# Reading a nanobody interface with a Vibrio winged helix protein

The target is a winged helix domain-containing protein from an unclassified Vibrio, possibly just one domain of it.

Target sequence: DIVAPEPLWNAEEVCNHLASQGEIYKVSGLKALYHEVEANVAYINGEVIRVDENDSALLTSLCNEPVITSEQTVSPSGIALITDLVNKGYWFIEE

Starting nanobody: QVQLQESGGGLVQAGGSLRLSCAASGNPSRLALMGWYRQAPGKEREFVAAIIVNGNTNYADSVKGRFTISRDNAKNTVYLQMNSLKPEDTAVYYCASGVEYYWGQGTQVTVSS

In silico complex, binder last:
């Protein structure tokens, strides 16, 4: 099941987690499918996600990898996207 | 709770170099991600480069290979080394901390042909 965290994470907390070599995990069974033609578009749990070209590699990782680390993102917009996904319960941070 | 002060801007001829500095103070949890944006007259502010406290970096395509971001964690200072400058790099350059939550006052960079 998809369960939002309580309390919600803010973007600075997510950034600090990644900066300390933390990992962020995709919920088992969640569907994340990138667009075959547009590298900056994906469908995550049925929602259309569109990013700037700077974040296309992150989007590919979200779709293809079970774990996100700081190796896949170092941008404010990438952190904001990850924070949104964590707060929707699509990805999670172990405590 | 974060204060950012940019410096190092100026006028430079195309092909030249400048090094920008951003001295930061305040809440250390807000300083893990720092970066540079720029805004040319009549245009929207655009991302230039970012660096995390662990050293990982990211650059806009338009500056890759020419600009280098670095940081000195002991001084809470972030640098942008700008080489091979072009007239289209002319802009006010802003330092930012966090996820665009805190901004500096900006420093003008003008590249003449």
């Amino acid at each position: 099941d998809i369960v939002a965290p309580e309390p919600l994470w803010n973007a600075e907390e997510v950034c600090n987690h990644l900066a300390s070599q933390g990992e962020i995990y995709k919920v088992s069974g969640l569907k994340a499918l990138y667009h075959e033609v547009e590298a900056n578009v994906a469908y995550i749990n049925g929602e259309v996600i569109r990013v700037d070209e700077n974040d296309s590699a992150l989007l590919t990782s979200l779709c293809n990898e079970p774990v996100i680390t700081s190796e896949q993102t170092v941008s404010p917009s990438g952190i904001a996207l990850i924070t949104d996904l964590v707060n929707k319960g699509y990805w999670f941070i172990e405590e | 709770q974060v204060q950012l002060q940019e410096s190092g801007g100026g006028l430079v001829q195309a092909g030249g170099s400048l090094r920008l500095s951003c001295a930061a103070s305040g809440n250390p949890s807000r300083l893990a991600l720092m970066g540079w944006y720029r805004q040319a007259p009549g245009k929207e502010r655009e991302f230039v480069a970012a660096i995390i406290v662990n050293g990982n970096t990211n650059y806009a395509d338009s500056v890759k290979g020419r600009f280098t971001i670095s940081r000195d964690n002991a001084k809470n200072t972030v640098y942008l080394q700008m080489n091979s400058l072009k007239p289209e790099d002319t802009a006010v350059y802003y330092c930012a901390s966090g996820v665009e939550y805190y901004w500096g006052q900006g420093t003008q960079v003008t590249v003449s042909s």

The site combines helical target residues (A11, E12, C15, N16, L18, A19, P76, I79) with loop residues (E53, N54, S70, E71, T73, V74, S75). Numbering runs sequentially along each chain, without an antibody scheme. Every structure and outcome here is computed, and none has been tested in the laboratory.

Each round mutates the baseline, the best nanobody so far, and its mutations carry forward only where stated.

## The CDR loops along the target helices

Round 1. Binder L33 in CDR1 rests on target C15 and P76, while binder N56 in CDR2 hydrogen-bonds to target S70. What do L33N and N56I do together?

Result: The pair is predicted to be very harmful, and the nanobody cannot be placed reliably. Losing either a nonpolar contact or the hydrogen bonds could be responsible.

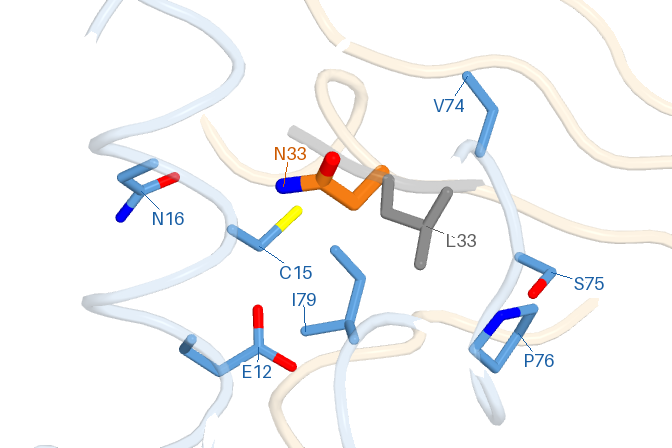
L33N overlaid on the earlier pose, with the old side chain gray, the new one orange, and target residues including C15, V74 and P76 blue. Dashes in these pictures mark polar contacts in a single prediction; the text follows the consensus of the predictions, so the two can differ.

Round 2. Binder I52 in CDR2 touches target A19 and V74, and binder Y101 in CDR3 has no lasting contact. How do I52L and Y101K fare?

Result: They are predicted to be helpful, and both enter the baseline. L52 touches target A19, K101 finds no steady partner, and binder R30 and F47 lose their respective contacts with target E12 and P76. These contacts do not explain the gain, and neither mutation can be credited alone.

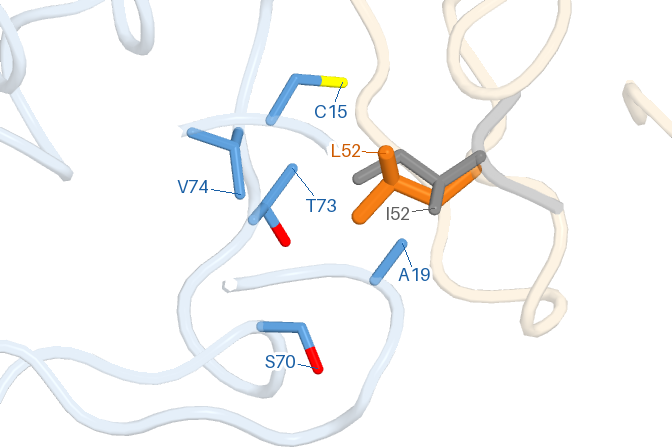
I52L beside target C15, A19 and V74.

Round 3. Binder A32 in CDR1 only grazes target C15 and N16. What follows from A32G?

Result: This is predicted to be very harmful, leaving the binding geometry uncertain. Glycine frees the backbone, so alanine may matter mainly for holding CDR1 in shape.

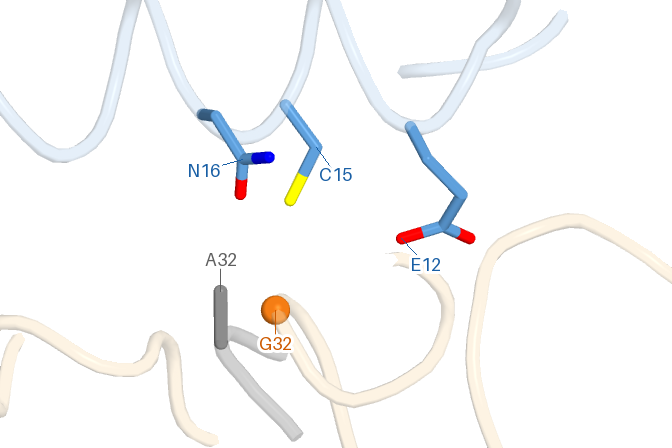
A32G near target E12, C15 and N16.

Round 4. Binder G98 in CDR3 lightly brushes target E12 and P76. What does G98F do?

Result: The mutation is predicted to be harmful. The ring lies on target P76, binder S29 gains a hydrogen bond to target E12, and binder V99 reaches target C15. However, V99 loses its contact with target A11 and its backbone hydrogen bond to E12, while binder E100 nears that same negative charge. The added bulk seems to displace CDR3.

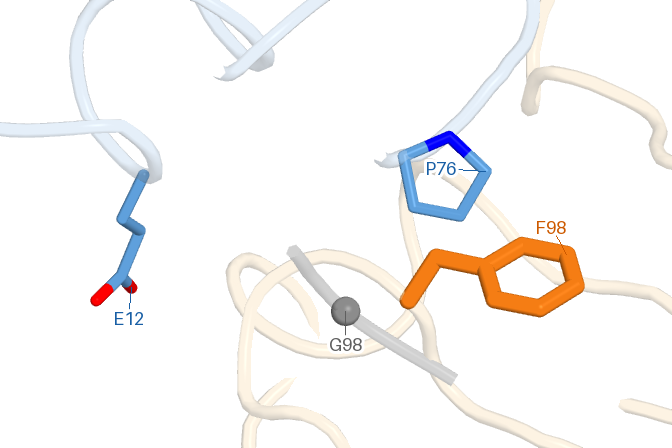
G98F with target E12 and P76.

Round 5. Binder V99 sits against target A11 and I79, and its backbone hydrogen-bonds to target E12. How does V99F compare?

Result: It is predicted to be harmless but no real advance, so valine stays. F99 touches target A11, E12, C15, P76 and I79, and binder R30 gains a salt bridge to E12. The backbone hydrogen bond disappears, perhaps cancelling those gains.

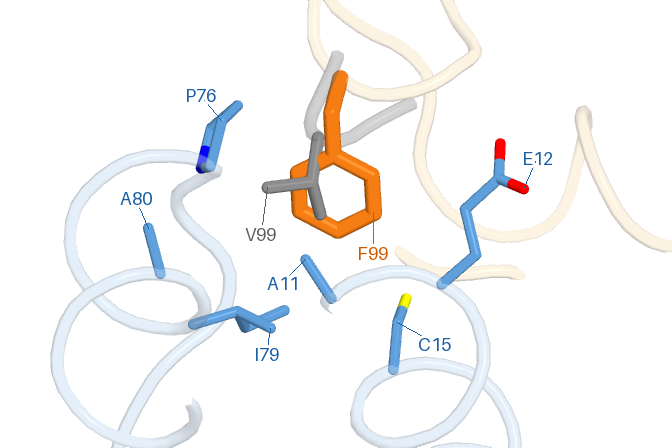
V99F among target A11, E12, C15, P76 and I79.

Round 6. Binder L33 now leans on target P76, while binder Y59 in CDR2 has no regular partner. What happens with L33H and Y59F?

Result: Together they are predicted to be very harmful, and no dependable complex emerges. Polar histidine may suit this nonpolar patch poorly, though Y59F could contribute.

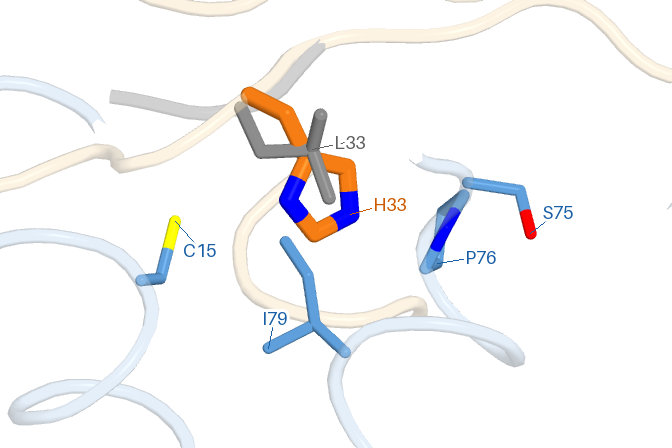
L33H overlaid on the earlier pose, near target C15, P76 and I79.

## CDR2 and CDR3 across the site

Round 7. Binder T57 in CDR2 makes no consistent contact, and binder G98 skims target E12 and P76. What is the effect of T57Y with G98Y?

Result: The combination is predicted to be harmful, with no trustworthy placement on the target. Crowding at position 98 would agree with round 4, but this round cannot separate the two tyrosines.

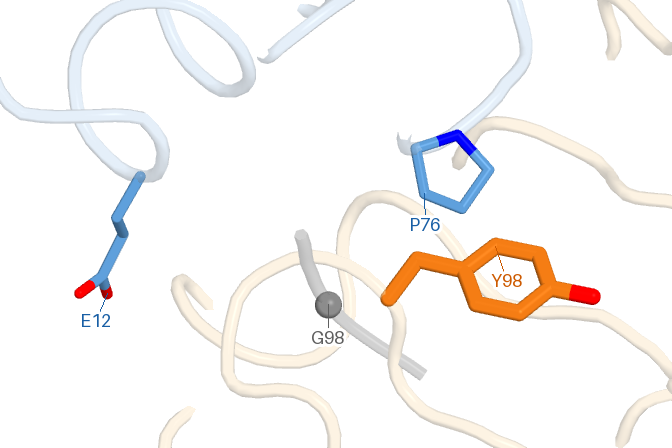
G98Y beside target E12 and P76.

Round 8. Binder N58 in CDR2 lies against target T73 and V74. How does N58P fare?

Result: Proline is predicted to be very harmful here, and its contacts cannot be read reliably. It restricts the backbone and lacks an amide hydrogen, so it may distort the strand facing the target loop.

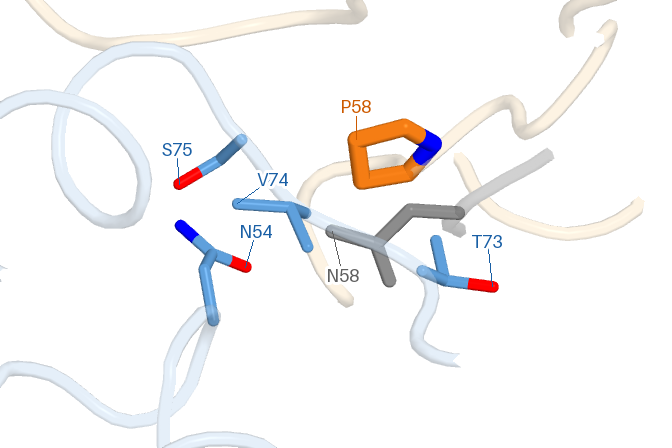
N58P near target T73, V74 and S75.

Round 9. Binder N54 in CDR2 forms a hydrogen bond with target S70. What does N54R bring?

Result: The swap is predicted to be harmful and leaves the nanobody's position unclear. Arginine can donate hydrogen bonds, but is probably too long to reproduce this one.

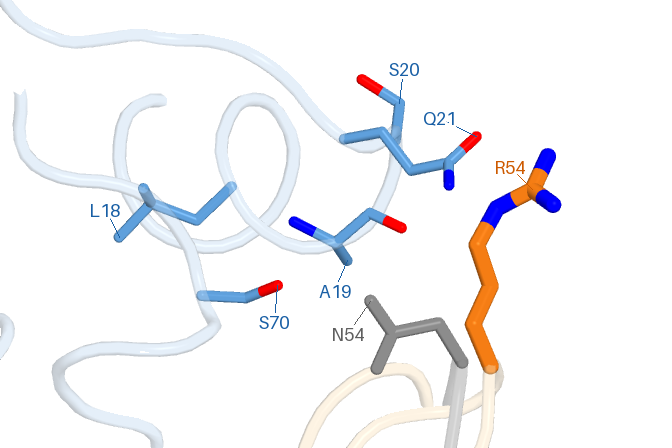
N54R with target A19, S20, Q21 and S70.

Round 10. Binder G98 brushes target E12 and P76, while binder V99 touches target A11 and I79 and bonds through its backbone to E12. What comes of G98K with V99I?

Result: These mutations are predicted to be very harmful, giving no convincing arrangement. Although lysine complements glutamate in charge, it may not fit where glycine sits. A cost from isoleucine is also possible.

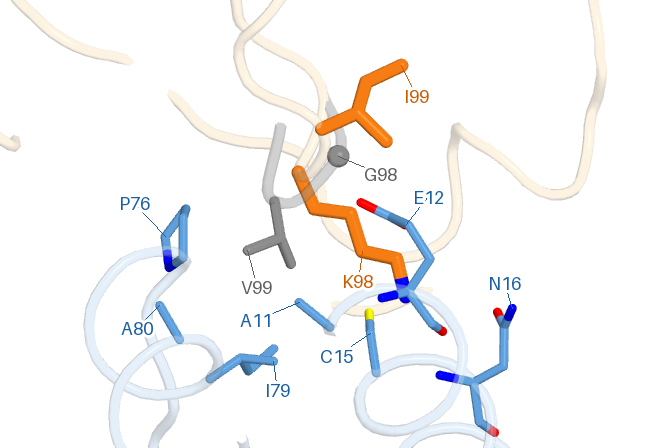
G98K and V99I overlaid on the earlier pose, near target A11, E12, P76 and I79.

Round 11. Binder G98 still has only glancing contact with target E12 and P76. What does G98Y do alone?

Result: By itself it is predicted to be very harmful, and the complex is poorly defined. As with phenylalanine, the likely explanation is that CDR3 needs glycine's small size or its unusual backbone angles.

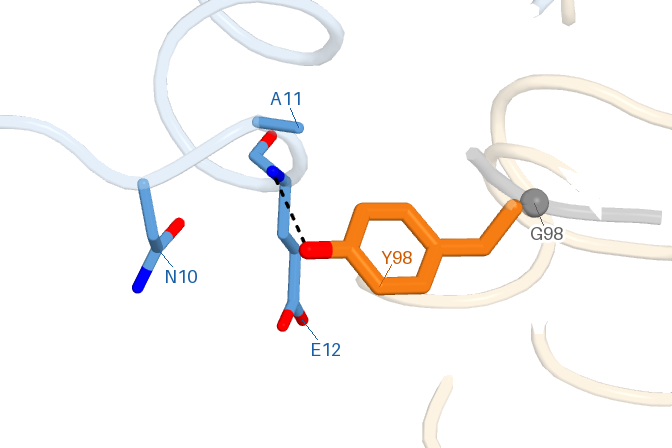
G98Y near target N10, A11 and E12.

Round 12. Binder N58 remains against target T73 and V74. How does N58S compare?

Result: Serine is predicted to be very helpful and joins the baseline. S58 hydrogen-bonds to the backbone of target V74 and nestles against V74 and S75. Binder F47 regains target P76, and the backbone of binder D61 bonds to the target's N54. A short side chain probably lets the surfaces settle together while placing its hydroxyl within reach of the target backbone.

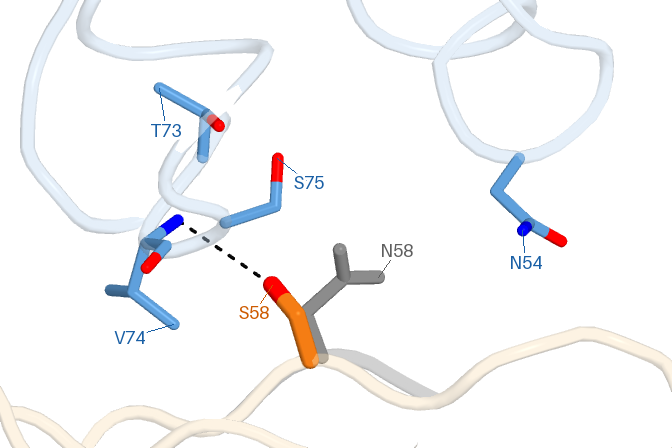
N58S beside target N54, T73, V74 and S75.

Round 13. The binder's N54 still hydrogen-bonds to target S70. What happens with N54F?

Result: This mutation is predicted to be harmful. The ring meets target A19, S20 and Q21, but the bond to target S70 goes, as does the one from binder N56 to the S70 backbone. The new packing apparently cannot replace these polar links.

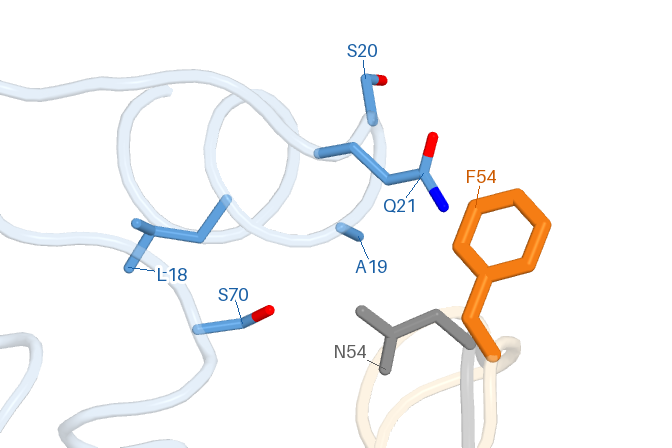
N54F among target A19, S20, Q21 and S70.

Round 14. Binder V99 now contacts target A11, E12 and P76, keeping its backbone bond to E12. What is the effect of V99R?

Result: Arginine is predicted to be very harmful, and no clear binding mode remains. Since valine and phenylalanine are both accepted, the position seems to need a nonpolar side chain despite the acid nearby.

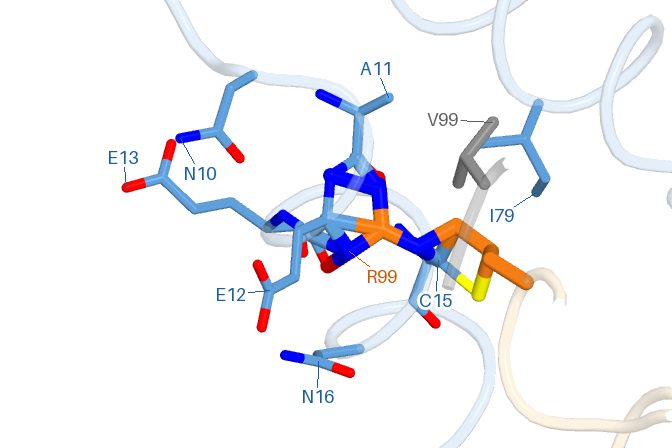
V99R near target A11, E12, C15 and I79.

Round 15. Binder S58 touches target V74 and S75 and bonds to the V74 backbone, while binder G98 just reaches target E12. How do S58L and G98Y fare?

Result: The pair is predicted to be very harmful, with the nanobody's placement in doubt. Leucine lacks serine's hydroxyl, but G98Y is already very costly alone, so this says little about leucine.

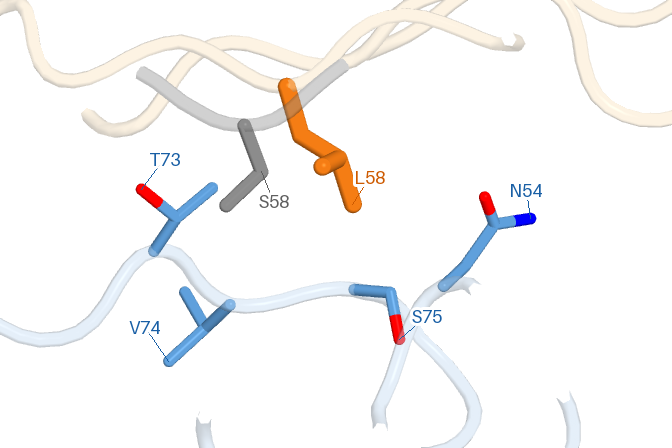
S58L with target T73, V74 and S75.

## CDR1 and the patch around target V74

Round 16. Binder R30 in CDR1 has no persistent target contact in this baseline. What does R30E do?

Result: The charge reversal is predicted to be helpful and is carried forward. E30 lies near target E12, where like charges should repel, so the contacts do not account for the improvement.

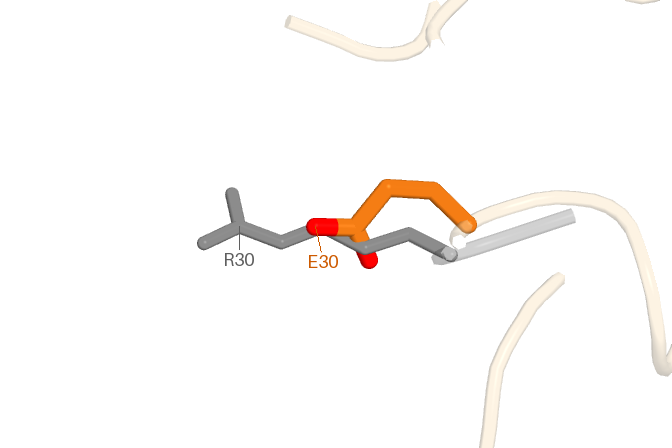
R30E, with no target residue close enough to draw.

Round 17. Binder L52 rests on target A19 and V74, and binder S58 now touches target V74 and S75 and bonds to both backbones. What follows from L52R with S58T?

Result: Both together are predicted to be very harmful, and the modelled complex is unreliable. Arginine may put charge on a nonpolar patch, or threonine's extra methyl may crowd the target loop.

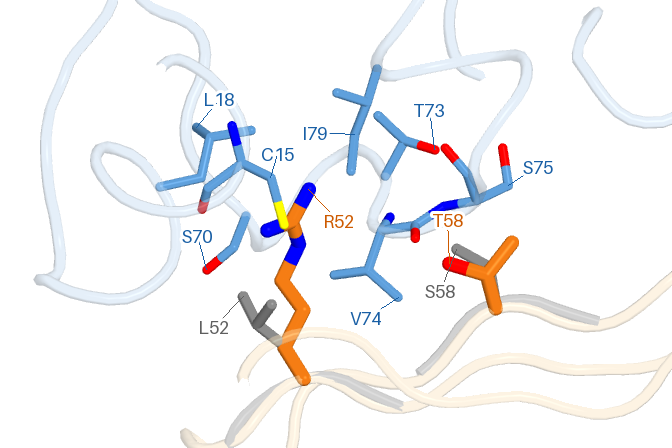
L52R and S58T overlaid on the earlier pose, near target L18, T73, V74 and S75.

Round 18. Binder L52 still covers target A19 and V74. How does L52S compare?

Result: Here serine is predicted to be very harmful. It loses target A19 and scarcely reaches V74, and binder N56 loses its bond to the target S70 backbone. Binder Y37, N56 and V99 gain contacts with target P76, E71 and I79 respectively, but these apparently cannot make up for leucine's nonpolar bulk.

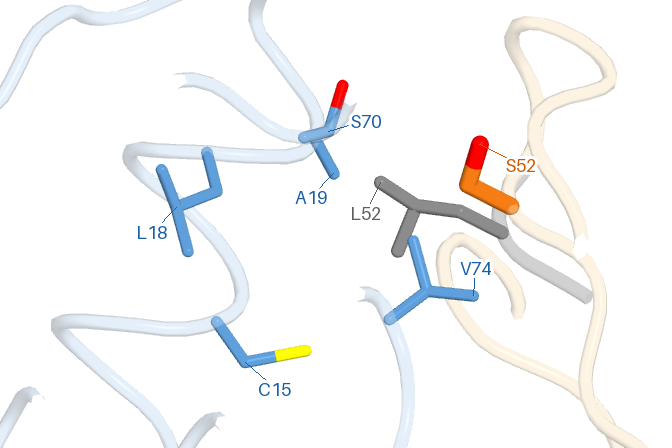
L52S beside target A19, S70 and V74.

Round 19. In CDR1, binder S29 grazes target N16, and binder L33 now lies on target C15 and V74. What comes of S29D with L33F?

Result: The two are predicted to be harmful. D29 brushes target E12 and N16, and F33 meets target C15, P76 and I79. Binder Y37 gains target P76, binder D61 touches target N54, and binder K101 forms a salt bridge with target E12. Yet binder V99 loses target A11 and E12, including its backbone bond. The larger ring may displace CDR3, though aspartate could share the blame.

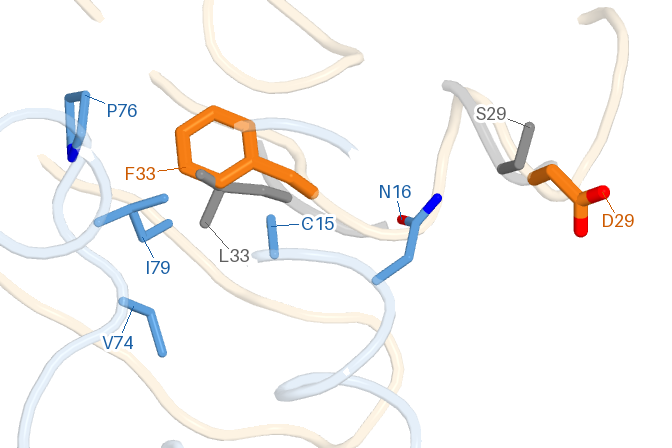
L33F and S29D with target C15, N16, V74, P76 and I79.

## The whole interface

The best design is the baseline from round 16, carrying R30E, I52L, N58S and Y101K. Together these are predicted to be very helpful relative to the start, and the interface is modelled with confidence.

Final nanobody: QVQLQESGGGLVQAGGSLRLSCAASGNPSELALMGWYRQAPGKEREFVAAILVNGNTSYADSVKGRFTISRDNAKNTVYLQMNSLKPEDTAVYYCASGVEKYWGQGTQVTVSS

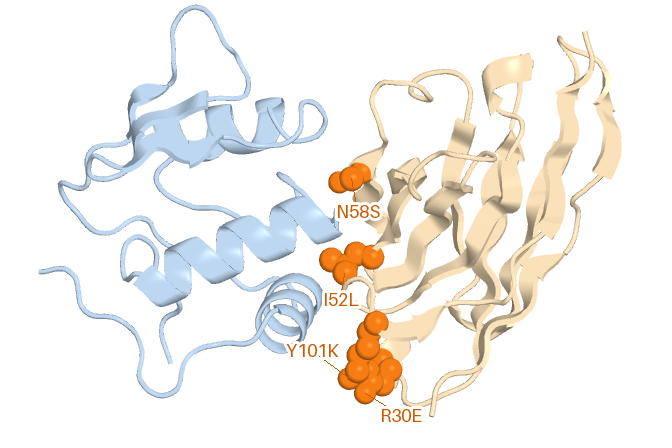
The final complex, with the target pale blue, the binder pale orange, and side chains that differ from the start as orange spheres.

The predictions favor short polar side chains facing the target loop from S70 to S75. Binder S58, the clearest single gain, hydrogen-bonds to the backbone of target V74 and S75, while binder N54 and N56 bond to target S70.

They also favor nonpolar side chains over the neighboring surface: binder L52 on target A19 and V74, binder L33 on target C15 and V74, and binder V99 on target A11, C15 and P76, with its backbone bonded to target E12. Phenylalanine is tolerated at 99, and the evidence for L33 and N56 comes only from paired mutations. Binder F47, A50, E100 and K101 add supporting contacts. Binder A32 and G98 seem to preserve loop shape, while E30 is favored for reasons the contacts leave open.

In the binder, the predictions argue against glycine at 32, serine at 52, arginine or phenylalanine at 54, proline at 58, aromatic rings at 98 and arginine at 99. Where extra packing comes at the expense of hydrogen bonds to target S70 or E12, it brings no predicted benefit.